# Minibinder variants against an Aequorivita KTSC domain-containing protein

The target is a KTSC domain-containing protein from Aequorivita.

Target sequence: MIFKTTLALFSVFIISCGPMQNQPAGNENNSSEMEAKKMIAEGYLAGKIIYSNLKDDCEYTIQLESGERGIYYVDPVNLKEKFKQENQAVWVKYNGLRQMNRCNKAIPVEVTSIVNRTE

Starting binder sequence: SEEADRAFTEFLKPVYREIKEIMTYYLENGQYDELEEFIQMILGQISQAVKKVENDPAVSLLQFERLVELKNETERLAAEMRAAA

In silico complex, binder last:
Amino acid sequence: MIFKTTLALFSVFIISCGPMQNQPAGNENNSSEMEAKKMIAEGYLAGKIIYSNLKDDCEYTIQLESGERGIYYVDPVNLKEKFKQENQAVWVKYNGLRQMNRCNKAIPVEVTSIVNRTE
Amino acid sequence: SEEADRAFTEFLKPVYREIKEIMTYYLENGQYDELEEFIQMILGQISQAVKKVENDPAVSLLQFERLVELKNETERLAAEMRAAA
């Protein structure tokens, strides 16, 4: 009973135009947001390259954010040199690896696609 | 707005929870045809929602990101349920 009520509300919200929106009038940023939406729709995650020179840390990690986890980090074991720049914004796709962490804060991942992200 | 973004995010949490409960119910009761029908319907609805709002400037980037997260997590969950059936 209660299950169908929640899904019915979801269907109504999705069918109506922008049920949770109250848009700002920022028309200038529409093309930038539309580009970001396309990257997200293609499966990319917005990330930022983090540098650390601490001995027991990963030198480069990718900082990510999700609704459930908040801010989290992954260790890109195959990160190409062109992306080893502190604070570089990226769009990234990755797969988790079945190996031991190389540092405490980040799980090891294989990057399958990565490109620059304009903020 | 930040309030609208937060409300949208909080709305999607019970939606995912209910999806999981329904899939789990059908799986545990051996209702595999009903499970597959539900999976097809809910993934179709979520995909339609993503397509509808993708080009809608009234939907914020954060709201879109949360909706795509729902889609991806529901796809992952559906794969787990199908494998268990």

Every structure and binding outcome described here is a computational prediction, not a measurement.

1. A7->V/I42->Q/K52->R ranks about level with the starting design, which remains the baseline. Binder position 7, in helix 1, has no steady target contact in either form, and position 42, in helix 2, only grazes target L7. Further along helix 2, K52 hydrogen-bonds to the backbone of target I14 and I15, while arginine keeps just the bond to I14. Binder F8 also loses its contact with target M20, at no apparent net cost.

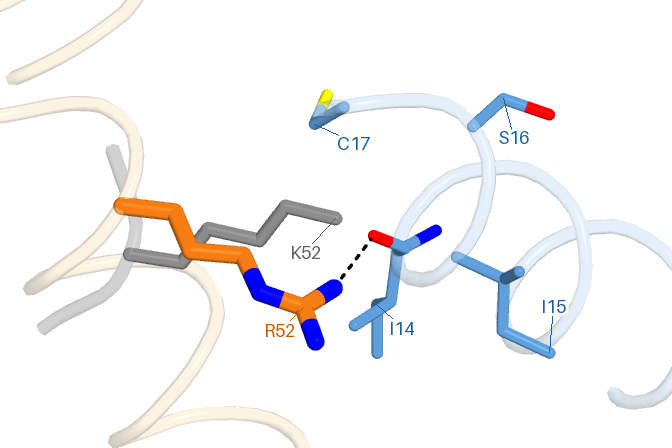
K52->R beside target I14, I15, S16 and C17, with the old side chain gray, the new one orange and target residues blue. Throughout, dashed lines are the polar contacts of just the one model drawn; the text goes by what most predictions agree on, which may be fewer bonds.

2. V53->A raises predicted affinity and becomes the baseline. In helix 2, the valine makes only glancing contact with target K37, whereas the alanine hydrogen-bonds to it through the binder backbone. Since an alanine side chain cannot form such a bond, the likely benefit is space: removing a branched side chain lets the lysine reach the main chain.

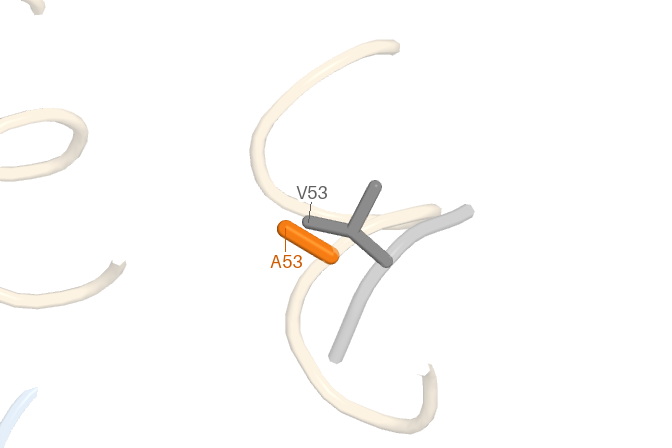
V53->A on the binder, with no target residue near enough to be drawn.

3. Q63->S is predicted to be tolerated, without gain, and is not carried forward. Neither side chain at this helix 3 position holds a steady target contact, which may be why shortening it matters little. Elsewhere, binder Q45 settles against target I14.

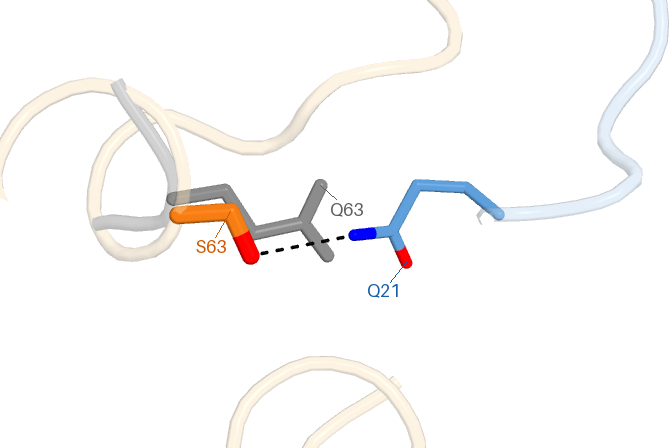
Q63->S, shown with target Q21.

4. L61->W gives a better predicted binder and is kept. Early in helix 3, the leucine lies against target A36, K37 and I40, with a backbone hydrogen bond to target E33. Tryptophan retains that bond and the A36 and I40 contacts, gives up K37, and adds packing with target E33 and A46. Its broad ring plausibly covers this largely nonpolar patch more fully, reaching from a target helix to a strand. Binder I22 also picks up target I2, and binder R66 meets target S66.

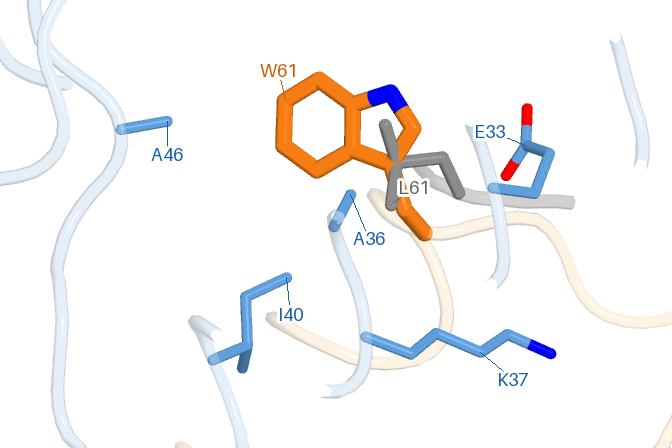
L61->W among target E33, A36, K37, I40 and A46.

5. K52->G/F64->D ranks far worse and is dropped. In the baseline, binder K52 rests against target C17, and F64 in helix 3 sits on target K37, I40 and A41. The variant cannot be placed reliably on the target, so its contacts are unknown. A short, charged aspartate probably suits that surface poorly, but glycine can also destabilize a helix, and this pair does not separate the two effects.

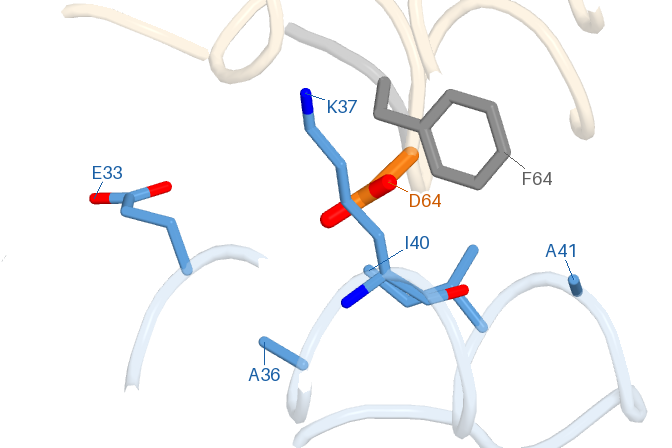
F64->D laid onto the earlier design's pose, near target E33, A36, K37, I40 and A41.

6. F11->Y/T24->V leaves predicted affinity essentially unchanged, and the baseline stands. Both positions are in helix 1, and neither engages the target steadily in the current baseline. The tyrosine brushes target L9 and F13, while the valine stays out of contact. Such light touches appear to add little.

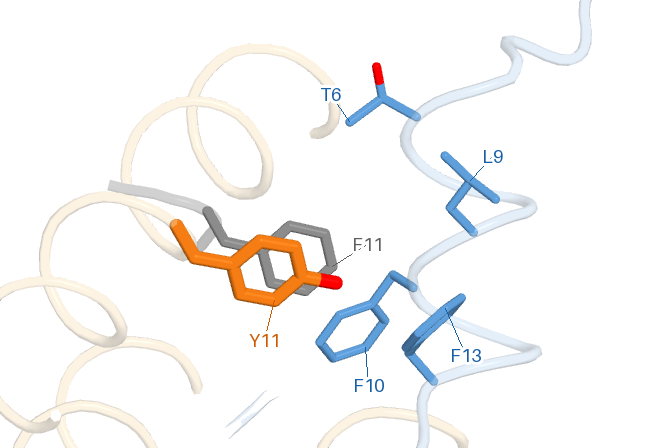
F11->Y near target T6, L9, F10 and F13.

7. E54->D/F64->L has a strongly negative predicted effect and is not kept. Binder E54, in helix 2, only skims target M34, K37 and A41, whereas F64 is seated against target K37, I40 and A41. No dependable binding arrangement emerges for the variant. Leucine preserves nonpolar character, so the result hints that ring size or shape matters at position 64, although the shorter acid at 54 may share the blame.

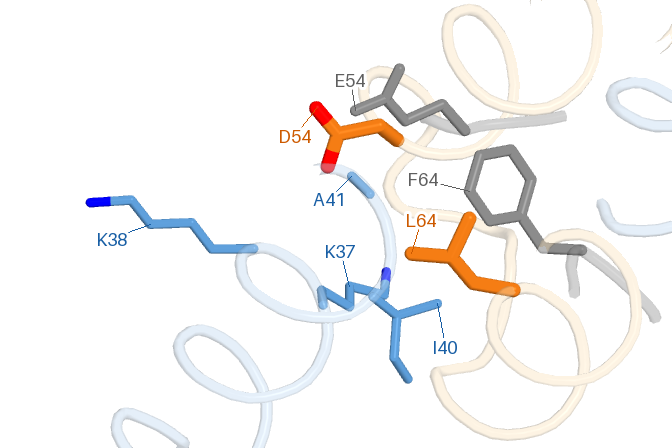
F64->L and E54->D with target K37, K38, I40 and A41.

8. D56->Q ranks about the same, so the baseline keeps aspartate. This residue lies in the loop between helices 2 and 3, and its backbone hydrogen-bonds to target K37 in both forms. Glutamine adds a bond to the backbone of target G18, while binder Y25 loses target I2. A main-chain bond can survive a change of side chain, which may explain the tolerance.

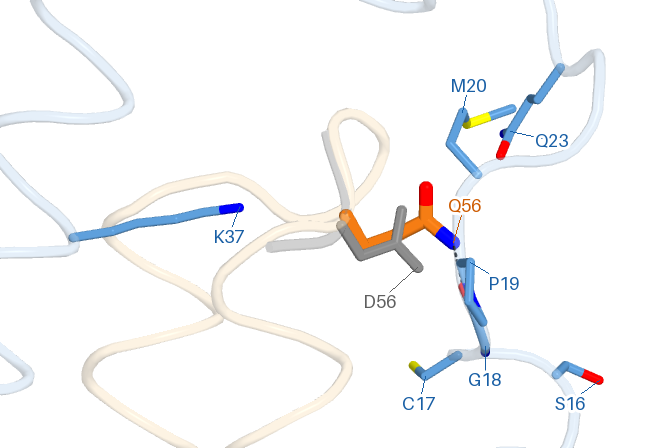
D56->Q with target residues including G18, P19, M20 and K37.

9. E18->H/F64->D is predicted to be severely damaging and is set aside. Binder E18, in helix 1, has only faint contact with target F3, T5 and T6, and once again the variant has no trustworthy placement. Loss of the F64 ring from target K37, I40 and A41 is the feature shared with variants 5 and 7. That makes it the likeliest cause, though none of these variants changes F64 alone.

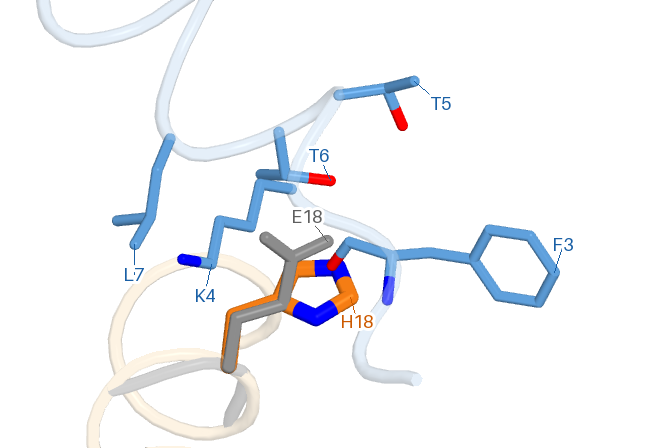
E18->H laid onto the earlier design's pose, beside target F3, K4, T5, T6 and L7.

10. I22->M has a neutral predicted effect and is not adopted. The helix 1 isoleucine leans on target I2, while methionine instead makes light contact with target K4 and L7. Either nonpolar side chain seems acceptable near the target's N terminus.

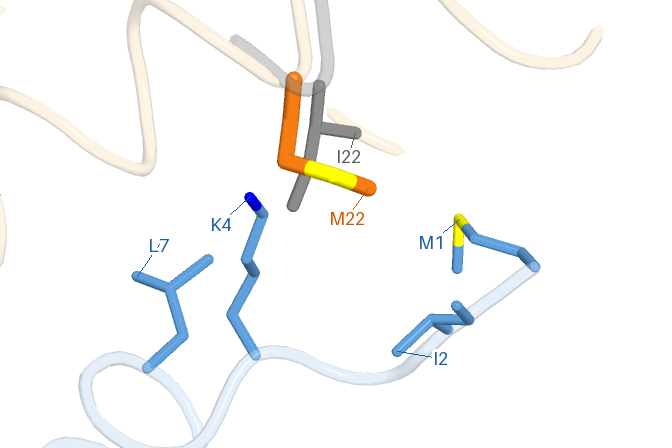
I22->M near target M1, I2, K4 and L7.

11. E69->L lowers predicted affinity, so glutamate stays. From helix 3, E69 lies against target S66 and hydrogen-bonds to the backbone of target G67. Leucine keeps the packing but has no polar group to make the bond, a reasonable explanation for the decline. Binder R66 also loses target S66, and a new salt bridge between binder E21 and target K4 does not make up the difference.

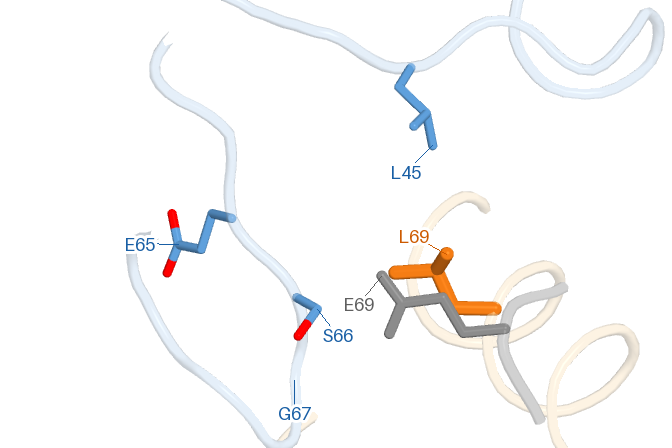
E69->L beside target L45, E65, S66 and G67.

12. Q45->L/L67->Y/E73->M is predicted to be advantageous, and all three replacements enter the baseline. In helix 2, position 45 trades a slight contact with target I14 for slight ones with target L9, V12 and S16. In helix 3, two previously unengaged positions find partners: Y67 meets target I15, and M73 meets target E68. The binder shifts, and its E54 backbone bonds to target K37. Binder E69 gains a bond to the backbone of target E68, despite bringing like charges close. Added packing may drive the gain, but no single replacement can be credited.

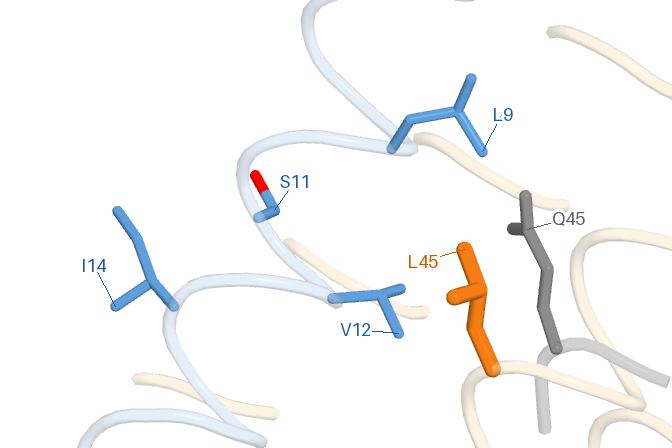
Q45->L with target L9, S11, V12 and I14.

13. W61->L/Y67->L makes a poorer predicted binder, and both aromatic residues are retained. L61 regains target K37 but no longer reaches target A46, while position 67 moves from target I15 to F10. As the binder repositions, its F8 contacts target F13, and its F11 contacts target L9 and F10. However, the bonds from binder E54 to target K37 and from binder E69 to target E68 disappear. The new helix 1 packing apparently does not repay these losses.

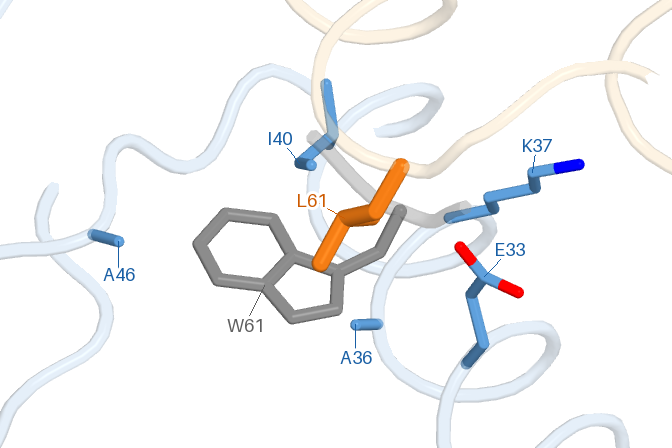
W61->L among target E33, A36, K37, I40 and A46.

14. With A58->F/E65->F/E69->N, predicted affinity is much lower, and the baseline is unchanged. Binder loop position 58 moves from target N22 to Q23 and P24, while position 65 in helix 3 stays against target I40. The shorter N69 still touches target G67, but loses target S66 and the bonds to the G67 and E68 backbone. The binder shifts, and its R66 leaves target S66 and G67. New contacts form, including a main-chain bond from binder P57 to target A25. A weakened hold on the target's S66 loop would fit variant 11, though either phenylalanine could contribute.

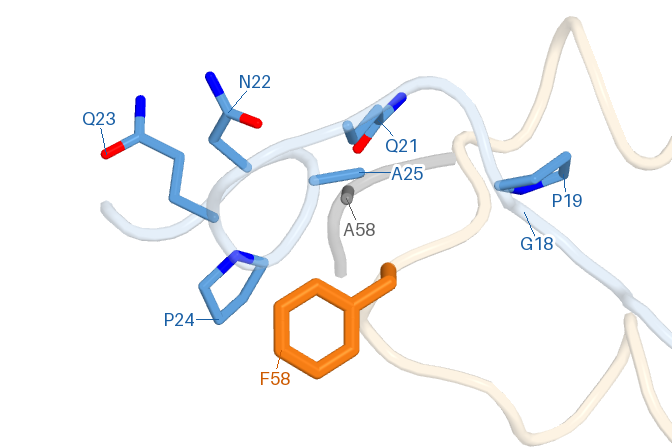
A58->F beside target residues including Q21, N22, Q23, P24 and A25.

15. W61->L alone ranks far worse, so tryptophan remains. Leucine keeps the backbone bond to target E33 and contacts target A36, K37 and I40, but loses packing with E33 and A46. The bond from binder E54 to target K37 goes too. This isolates the value of the large ring, in agreement with variant 4. The milder decline in variant 13 suggests that leucine at 67 partly cushions the loss.

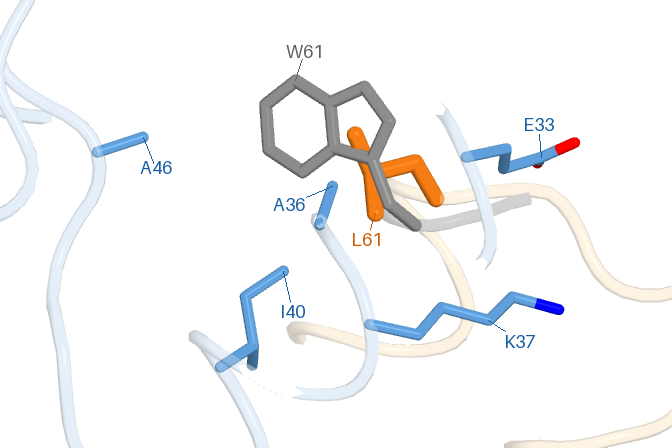
W61->L, shown with target E33, A36, K37, I40 and A46.

16. The predicted effect of V15->M/E65->D is positive, and the pair is carried forward. In helix 1, valine only grazes target S11 and V12, whereas the longer, flexible methionine nestles against the nonpolar target F10 and I14. Binder position 65 keeps its contact with target I40. The pose adjusts, and binder R66 forms a salt bridge with the target's own E65. Both the packing and the charge pairing could help, and their shares are not separated here.

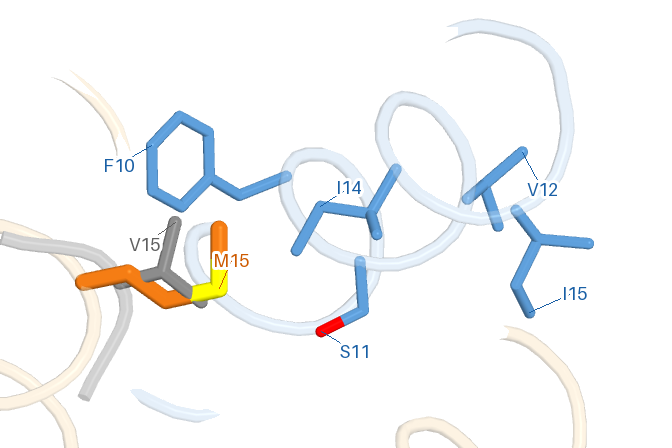
V15->M near target F10, S11, V12, I14 and I15.

17. F11->Y, now on its own, is predicted to be tolerated but brings no gain, and is not kept. The helix 1 phenylalanine contacts target I14 and P19, while tyrosine holds only P19. As in variant 6, the added hydroxyl seems to make little difference.

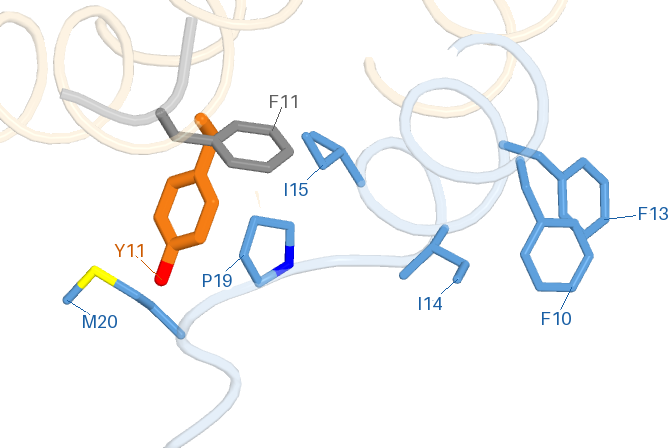
F11->Y with target F10, F13, I14, I15, P19 and M20.

18. I19->W ranks level with the baseline, which keeps isoleucine. This helix 1 position has no steady contact until tryptophan reaches target V12. The binder also shifts, bringing its L45 against target L9. The contacts do not explain why this extra packing brings no benefit.

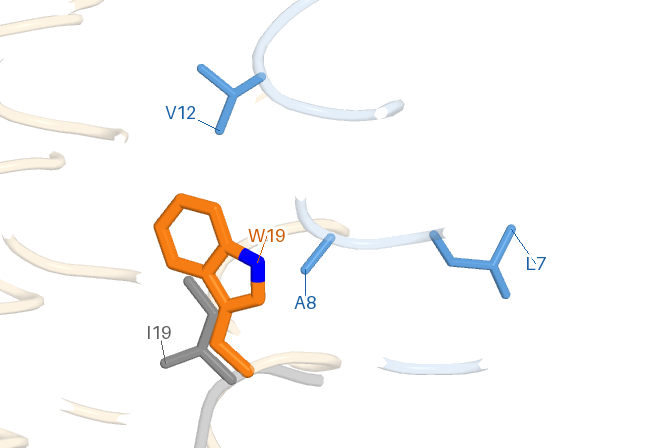
I19->W beside target L7, A8 and V12.

19. M15->V/W61->L yields a much poorer predicted binder and is discarded. Valine loses the methionine's hold on target F10 and I14. Leucine misses target A46 and W91, both of which the tryptophan reaches in this baseline. The pose changes, separating binder E54 from target K37, binder D65 from target I40, and binder R66 from target E65. Since W61->L is already very costly alone in variant 15, the contribution of position 15 remains uncertain.

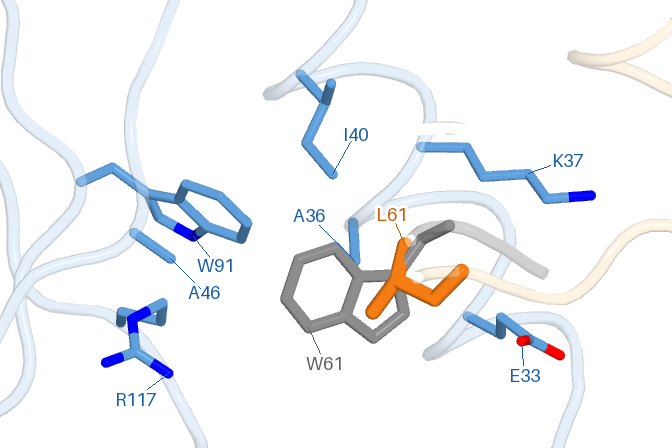
W61->L among target residues including E33, A36, I40, A46 and W91.

The best design overall is variant 16, which ranks far better than the start and has a confidently predicted interface. It carries V15->M/Q45->L/V53->A/L61->W/E65->D/L67->Y/E73->M.

Final binder sequence: SEEADRAFTEFLKPMYREIKEIMTYYLENGQYDELEEFIQMILGLISQAVKKAENDPAVSWLQFDRYVELKNMTERLAAEMRAAA

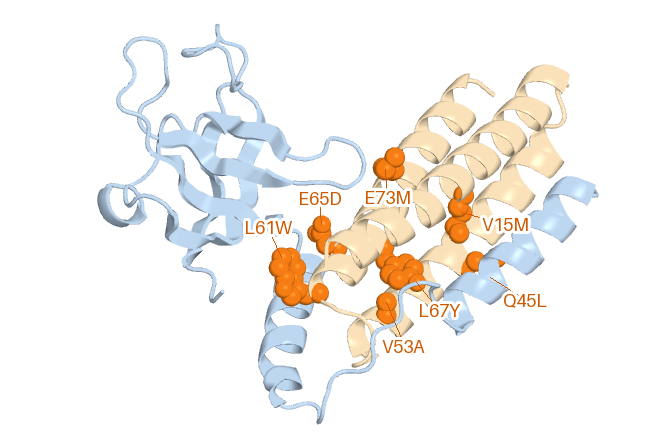
The whole final complex, with the target pale blue, the binder pale orange and side chains that differ from the start as orange spheres.

Against this target, the predictions most clearly favor large aromatic side chains early in binder helix 3. W61 spans target E33, A36, I40, A46 and W91, and leucine is consistently a poorer fit. F64 covers target K37, I40 and A41. Every variant that replaces it fares far worse, although each carries a second replacement.

The predictions also favor two polar anchors. The binder backbone at 53, 54, 56 and 59 hydrogen-bonds to target K37, and a small alanine is preferred over valine at 53. Around target E65 to E68, binder R66 supplies a salt bridge and binder E69 bonds to the target backbone, so position 69 appears to need a polar side chain with enough reach.

Methionine at binder position 15, against target F10 and I14, is favored together with D65. L45, Y67 and M73 are likewise supported only as a group, and of these only M73 has a clear contact in the final interface. Binder positions 11, 19, 22, 56 and 63 accept the alternatives tried without gain.

The predictions argue against shrinking W61 or F64, putting an acid at 64, or giving up the hydrogen bonds of E69. New contacts elsewhere should not be expected to compensate for losing these anchors.